# Editing a nanobody against a bacterial GNAT acetyltransferase

The target, a bacterial GNAT-family acetyltransferase: MIRFIQAEVKHAQPISELIQALAKKYVCPTCDESFHETLLGSMTSQSIKDYIQSGYQYHIAIDPESNIIAVIGMRDSNHLYHLFVSDDYQGQGIARKLWEMAKSASLRQTRHTHFTVNSAVNAEHVYKNFGFKRIAGVRTREGMVDVPMRLDLSENV

The starting nanobody: EVQLVESGGGLVQPGRSLTLSCAASGFTLVGYGSGWYRQAPGKQRELVAAIAFSRTKYADSVKGRFTISRDNAKNSIYLQMNSLRPEDTALYYCARSNDDFSLSEFDYWGQGTQVTVSS

The predicted pose of the binder on its target:
Amino acid sequence: MIRFIQAEVKHAQPISELIQALAKKYVCPTCDESFHETLLGSMTSQSIKDYIQSGYQYHIAIDPESNIIAVIGMRDSNHLYHLFVSDDYQGQGIARKLWEMAKSASLRQTRHTHFTVNSAVNAEHVYKNFGFKRIAGVRTREGMVDVPMRLDLSENV
Amino acid sequence: EVQLVESGGGLVQPGRSLTLSCAASGFTLVGYGSGWYRQAPGKQRELVAAIAFSRTKYADSVKGRFTISRDNAKNSIYLQMNSLRPEDTALYYCARSNDDFSLSEFDYWGQGTQVTVSS
């Protein structure tokens, strides 16, 4: 049974290991080589500790063998900063479960009207399925390539 | 509300040192690119120093004399300015990028703090 919990500082090292491995595989190829060290440097164990201690909220999925297999990180309650699911666990609705948990935790703390994400090019479909829409086209800046997206919480009227 | 508040400016003699501080509120500073710009009278605003995670960038005119740093616990960035020269006289602005990793594209600005270097 996969467990879903809010991460603490002690989880920073295994979170870092997971997200660096997946970023090397899926994000780095979509960006210029000059950006890779910057991206991975932002995902070190110390960086994750700093984020949690500064008020970022991370939620993790843990398998029956106590391995961290997926993670979501929120900055300032309304910005989706990290979303990564291990290859072996993709296609099981884990990303959506983490998103719903993070969204619910954010809305309990602060009444937001929207959420944002800066999506890797190859992850845009995931966020579209959560209801995010582009607010600009694909952007390239200092070797980074992303698609800025926004989810508005109000229903169509 | 996003705010950046600079402090530590003043009048100093050439060759002396000064430390500027920038306190951020309304957002979590770690995870953004941040920096210091300056604008002298009649000149364009120019980048002085920027920091994103472990990366730093400095204007050629200040390399070796100025050091940017960040204190995540205080949600603040700093500029240590050593060996000050009259041409360092300017209004110094703290800035933050909307982009996580930018060292050159900044979107939020403080009010500025004046540094005057003269005999």
């Amino acid at each position: 049974m996969i467990r879903f919990i809010q991460a603490e500082v002690k989880h920073a090292q295994p979170i870092s290991e997971l997200i660096q491995a997946l970023a090397k595989k899926y994000v780095c190829p979509t960006c210029d080589e000059s950006f890779h060290e910057t991206l991975l440097g932002s995902m070190t164990s110390q960086s994750i500790k700093d984020y949690i201690q500064s008020g970022y909220q991370y939620h993790i999925a843990i398998d029956p063998e106590s391995n961290i297999i997926a993670v979501i990180g929120m900055r300032d309650s309304n910005h989706l900063y990290h979303l990564f699911v291990s290859d072996d666990y993709q296609g099981q609705g884990i990303a959506r479960k983490l998103w719903e948990m993070a969204k619910s935790a954010s809305l309990r703390q602060t009444r937001h009207t929207h959420f944002t994400v800066n999506s890797a090019v190859n992850a845009e479909h995931v966020y579209k399925n959560f209801g995010f829409k582009r607010i600009a086209g694909v952007r390239t800046r200092e070797g980074m390539v992303d698609v800025p997206m926004r989810l508005d919480l109000s229903e169509n009227v | 509300e996003v705010q950046l508040v600079e402090s530590g400016g003043g009048l100093v003699q050439p060759g002396r040192s000064l430390t500027l501080s920038c306190a951020a509120s309304g957002f979590t500073l770690v995870g953004y690119g941040s920096g210091w710009y300056r604008q002298a009278p009649g000149k364009q605003r120019e980048l002085v120093a920027a920091i994103a995670f472990s990366r730093t960038k400095y204007a050629d005119s200040v390399k070796g004399r100025f050091t940017i740093s960040r204190d995540n616990a205080k949600n603040s960035i700093y500029l240590q300015m050593n060996s000050l020269r009259p041409e360092d006289t300017a209004l110094y602005y703290c800035a933050r990028s909307n982009d996580d990793f930018s060292l050159s594209e900044f979107d939020y600005w403080g009010q500025g703090t004046q540094v005057t270097v003269s005999s």

The target site includes a helical surface bearing F35, T38, L39, S42 and Y51, and strands rich in polar and basic residues, including R75, H79, N118, R139 and R141. Y56 and E142 lie in loops. Numbering is sequential along each chain rather than by an antibody scheme. Every structure is modelled, and every binding outcome is a prediction, not a measurement.

## Round 1: Y32L

Following Y32L in CDR1, the nanobody is predicted to bind more strongly. Leucine lies against target R75, as tyrosine did. Binder T28 loses its hydrogen bonds to target D76, while binder V30 gains packing and R55 forms a salt bridge with target E142. The smaller side chain may let the loops settle better. This becomes the current lead.

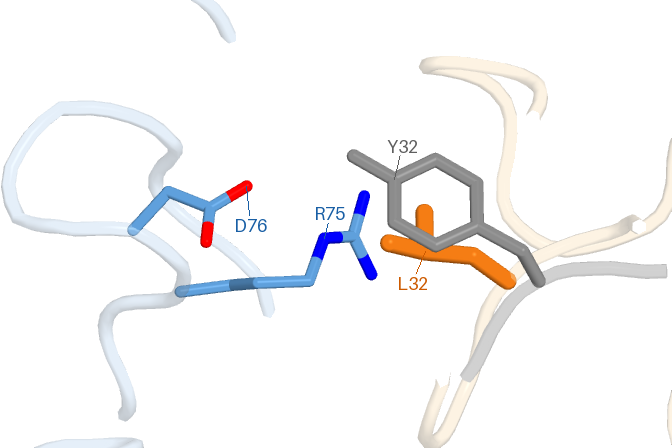
Y32L with target R75 and D76, showing the old side chain in gray, the new in orange and the target residues in blue. Each close-up shows one of several predicted models, with close polar atoms joined by dashes; some don't hold up in repeat predictions, and the text doesn't count them.

## Round 2: A52L and S102A

With A52L in CDR2 and S102A in CDR3, the binder is expected to bind more tightly. Neither position holds a steady target contact before or after, but binder D100 gains hydrogen bonds to target H79 and N118. The benefit is presumably indirect and cannot be assigned to either edit. Both carry forward.

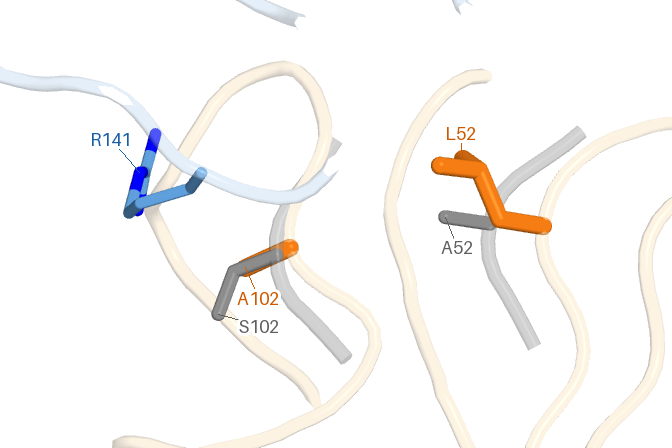
A52L and S102A with target R141.

## Round 3: N98W and D100N

For N98W and D100N in CDR3, the prediction is sharply reduced binding. Position 98 keeps its backbone hydrogen bond to target R75. Neutral N100 hydrogen-bonds to target Y56 and R75, but gives up the R75 salt bridge and the bonds to H79 and N118. I suspect the lost charge, although the bulky tryptophan may contribute. Neither edit stays.

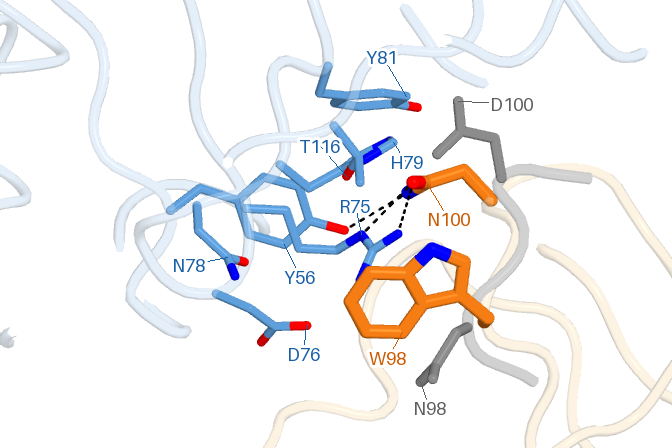
N98W and D100N among target Y56, R75, H79 and Y81.

## Round 4: D99Y

D99Y in CDR3 appears to impair modelled binding and is dropped. The aspartate forms salt bridges with target R139 and R141 and a hydrogen bond with N118. Tyrosine rests against both arginines and hydrogen-bonds to R139, which seems a poor trade for charge pairing.

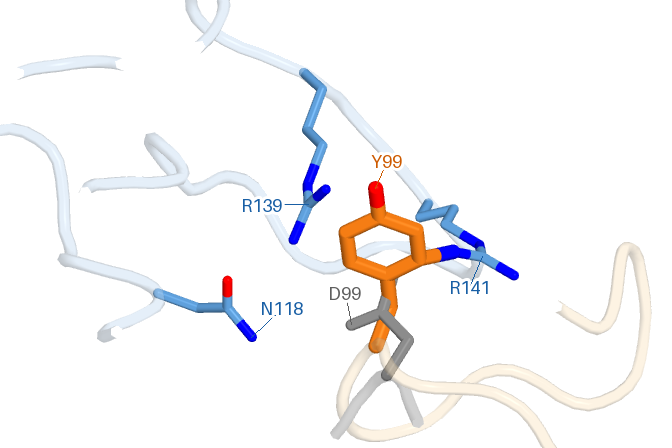
D99Y beside target N118, R139 and R141.

## Round 5: L32D

Relative to the current lead, L32D greatly weakens the predicted association. Aspartate gains a salt bridge to target R75 but loses leucine's packing there. Binder V30 also loses some packing, and N98 its backbone bond to that arginine. The ion pair probably cannot repay these losses and the cost of desolvating a carboxylate. Leucine stays.

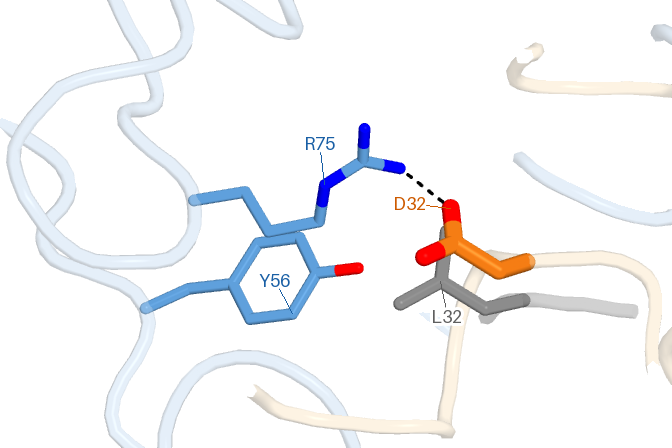
L32D with target Y56 and R75.

## Round 6: F53Q

After F53Q in CDR2, the nanobody is predicted to bind more weakly. Phenylalanine sits against target S42 and Y51, whereas glutamine only grazes Y51. A flexible, polar side chain seems unable to cover this helical surface as the ring does, so F53 remains.

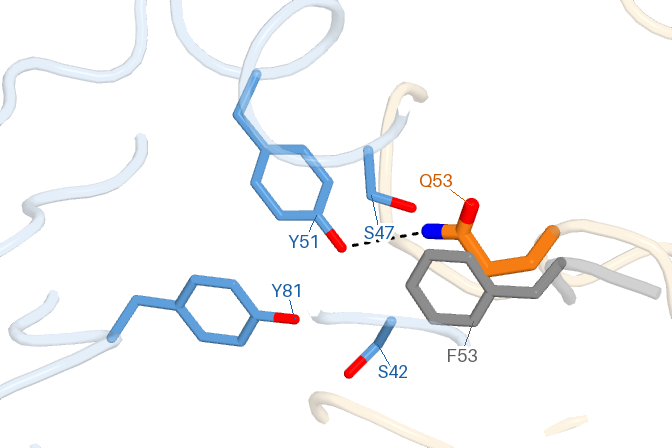
F53Q near target S42, S47, Y51 and Y81.

## Round 7: D100K

With D100K, the binder is expected to bind far less tightly. Lysine still leans on target Y81, but the salt bridge to R75 and the hydrogen bonds to H79 and N118 vanish. A positive charge near that arginine probably compounds the loss. The current lead stands.

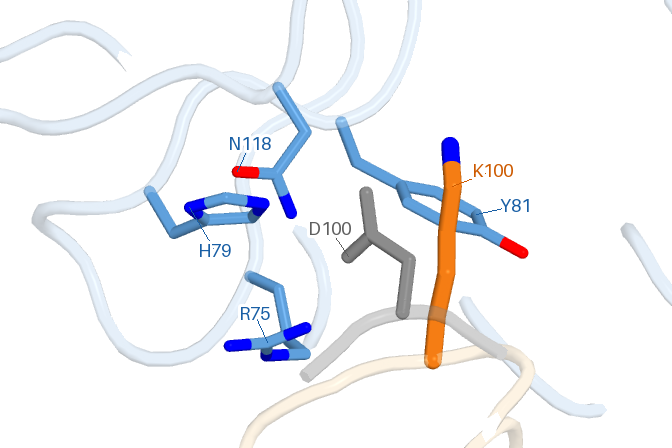
D100K with target R75, H79, Y81 and N118.

## Round 8: L32E and F101V

For L32E in CDR1 with F101V in CDR3, the predicted call is much weaker binding. Glutamate packs and pairs with target R75 but approaches the like-charged D76. Valine keeps target F35 and M144 while losing T38, L39 and S42. Repulsion, lost packing or both could be responsible, and the pair is discarded.

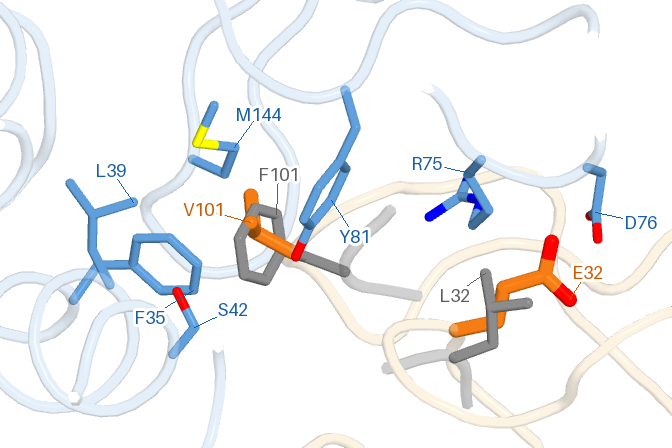
L32E and F101V with target F35, L39, S42, R75, D76 and M144.

## Round 9: D99G

D99G appears, in the model, to impair binding. Glycine merely brushes target R141, leaving neither arginine salt bridge nor the bond to N118. Taken with D99Y, this suggests that the carboxylate is what matters. D99 is retained.

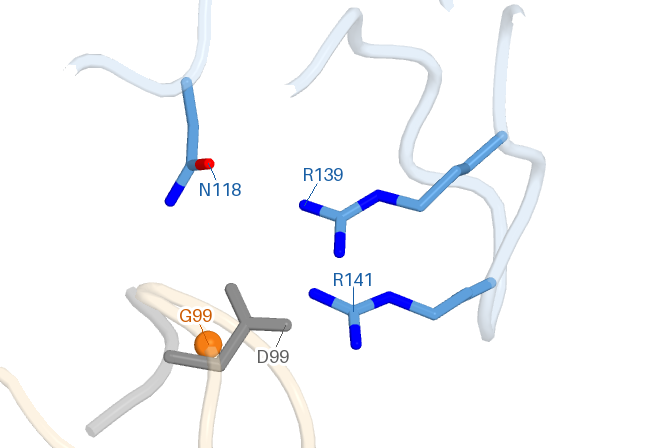
D99G beside target N118, R139 and R141.

## Round 10: F53G and S54G

Against the current lead, F53G and S54G in CDR2 weaken the computed association severely. Packing on target S42 and Y51 disappears at position 53, and binder F101 slips off target T38 and S42. Binder S54 has no steady contact to lose, but adjacent glycines may loosen the loop. Both edits are dropped.

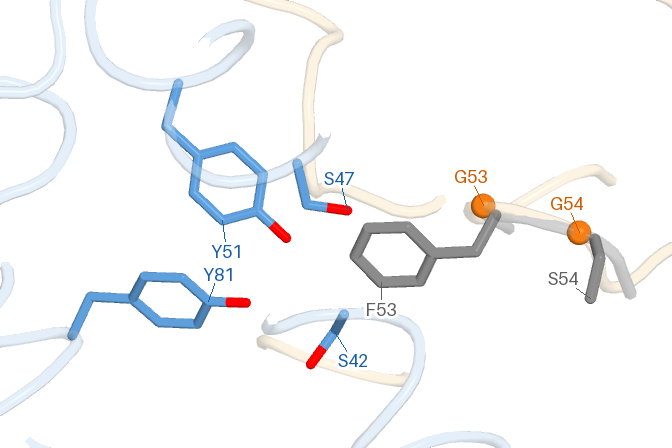
F53G and S54G near target S42, S47, Y51 and Y81.

## Round 11: F53Y

Following F53Y, predicted binding is weaker. Tyrosine preserves the packing on target S42 and Y51 and adds hydrogen bonds to Y51 and Y81, so the contacts do not explain the result. Burying the hydroxyl may cost more than those bonds return. Phenylalanine stays.

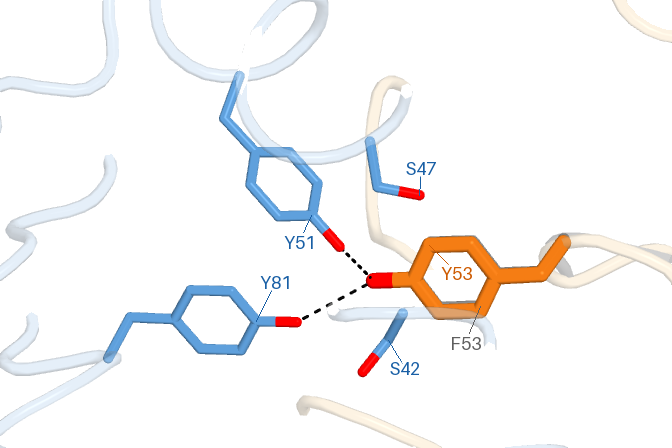
F53Y with target S42, S47, Y51 and Y81.

## Round 12: F101I

With F101I, we expect looser binding. Isoleucine retains target F35 and M144 and picks up R141, but no longer reaches T38, L39 or S42. Hydrophobicity alone seems insufficient without the ring's reach, and the edit is set aside.

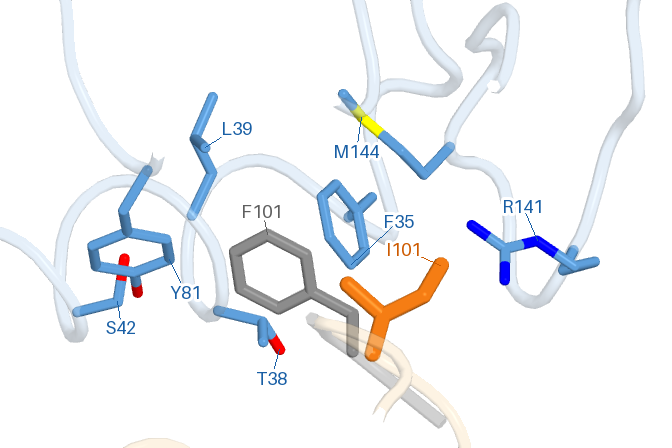
F101I among target F35, T38, L39, S42, R141 and M144.

## Round 13: V30G

For V30G in CDR1, the prediction is a large drop in binding. Valine nestles against target D50, Y51 and S54, with its backbone hydrogen-bonded to Y56. Glycine keeps only a glancing contact with Y51, and binder F101 loses some packing too. Valine may help seat the wider interface, and it remains.

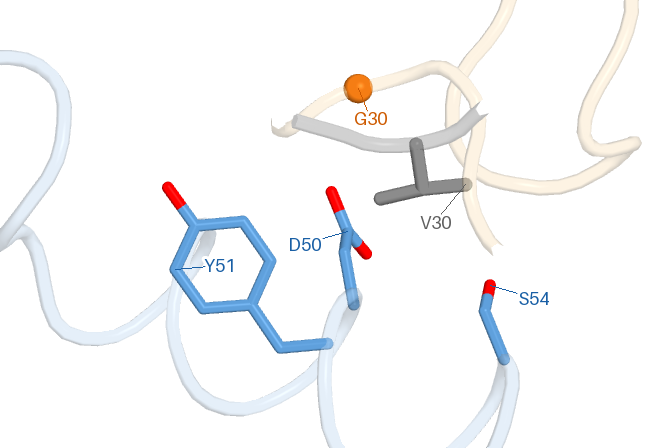
V30G beside target D50, Y51 and S54.

## Round 14: R55G

R55G in CDR2 appears to impair modelled binding greatly. It removes packing on target T38 and the salt bridge to E142. Binder K57 pairs with that glutamate instead, apparently without compensating, and hydrogen bonds are lost elsewhere. The arginine is kept.

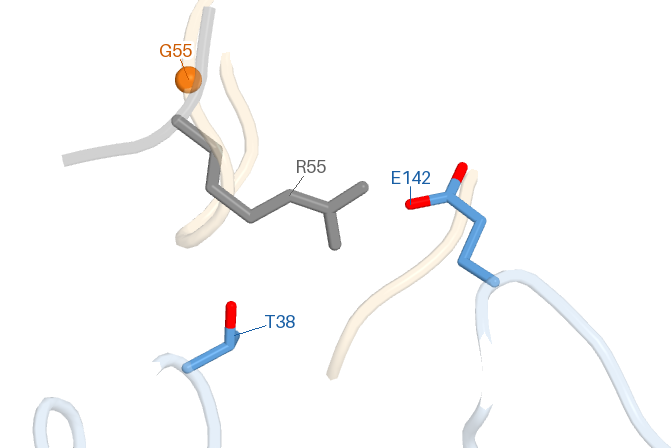
R55G with target T38 and E142.

## Round 15: F27G

Relative to the current lead, F27G in CDR1 strengthens the predicted association. The ring only skims target D76, and glycine makes no lasting contact. Binder R96 loses a salt bridge to target D76, while binder D99 no longer sits near the like-charged target D146. These mixed changes offer no clear explanation, though the loop may relax. The edit carries forward.

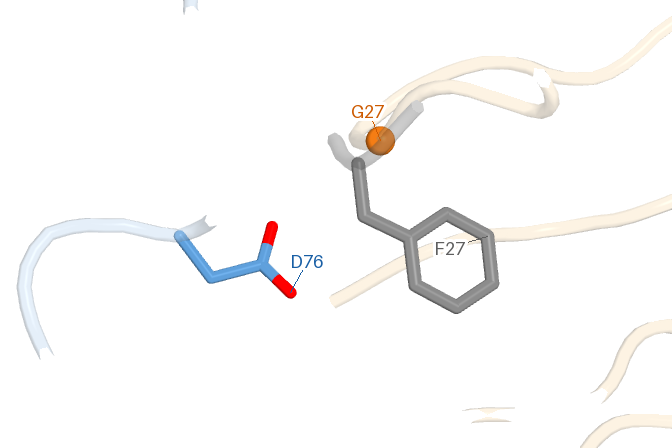
F27G near target D76.

## Round 16: R55K and F101L

After R55K and F101L, the nanobody is predicted to bind more weakly. Lysine keeps the positive charge yet loses the salt bridge to target E142 and hardly reaches T38. Leucine holds target F35, L39 and S42 but misses T38 and M144. Either edit could account for the decline, and neither is kept.

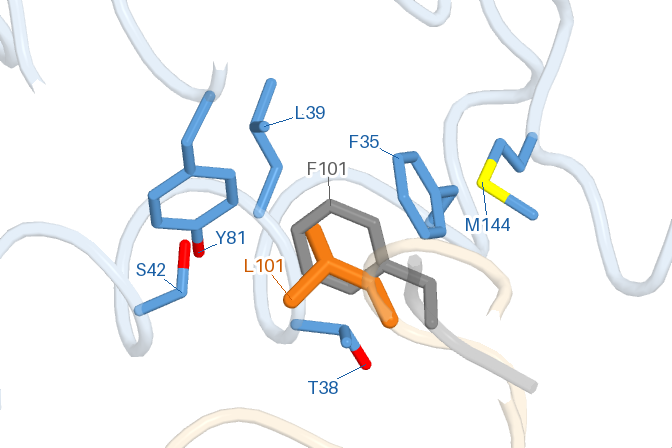
F101L among target F35, T38, L39, S42 and M144.

## Round 17: D99Y

With D99Y, now on the F27G background, the binder is expected to bind less tightly. Tyrosine again replaces the salt bridges to target R139 and R141 with packing. Binder E105 pairs with target R141, but seemingly cannot make up the difference. Aspartate stays.

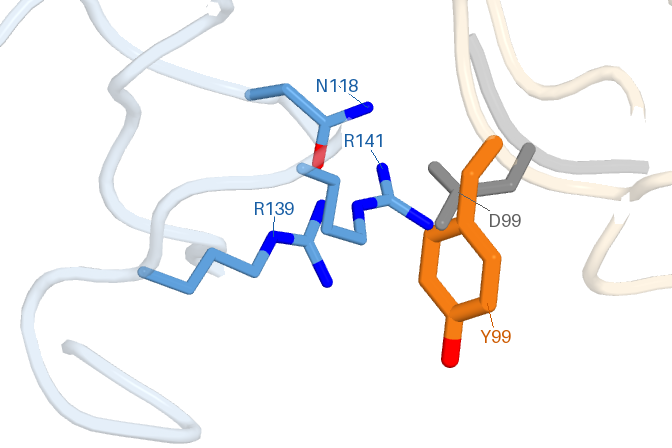
D99Y with target N118, R139 and R141.

## What this target wants

The best design carries F27G, Y32L, A52L and S102A, and is predicted to bind far better than the start, with a confidently modelled interface.

Its sequence: EVQLVESGGGLVQPGRSLTLSCAASGGTLVGLGSGWYRQAPGKQRELVAAILFSRTKYADSVKGRFTISRDNAKNSIYLQMNSLRPEDTALYYCARSNDDFALSEFDYWGQGTQVTVSS

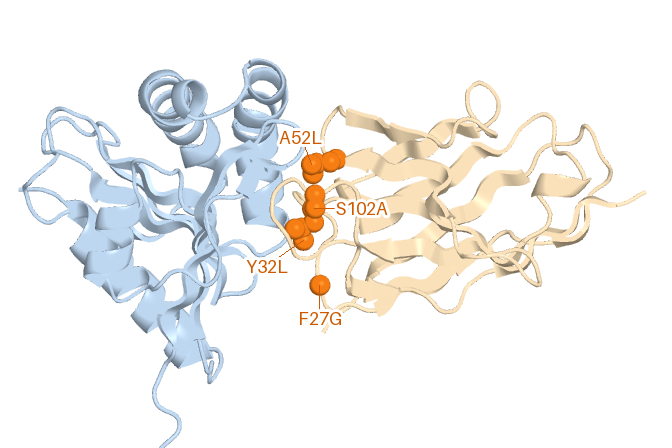
The final complex, with the target pale blue, the binder pale orange and the side chains that differ from the start as orange spheres.

Against the target's helices, the predictions favor hydrophobic binder side chains of particular shapes: valine at 30 and phenylalanine at 53 and 101. Against its basic strands, they favor aspartates, with binder D99 facing target R139 and R141, and binder D100 facing target R75. They also favor arginine at 55, which spans target T38 and E142, and leucine at 32 against target R75. Positions with little direct contact can help too, as F27G and the A52L and S102A pair suggest.

The predictions disfavor removing either aspartate's charge, trimming contact residues to glycine, making position 53 more polar, or replacing the ring at 101 with an aliphatic chain. An extra polar contact is no guarantee: L32D gains a salt bridge and F53Y gains hydrogen bonds, yet both are predicted to bind more weakly.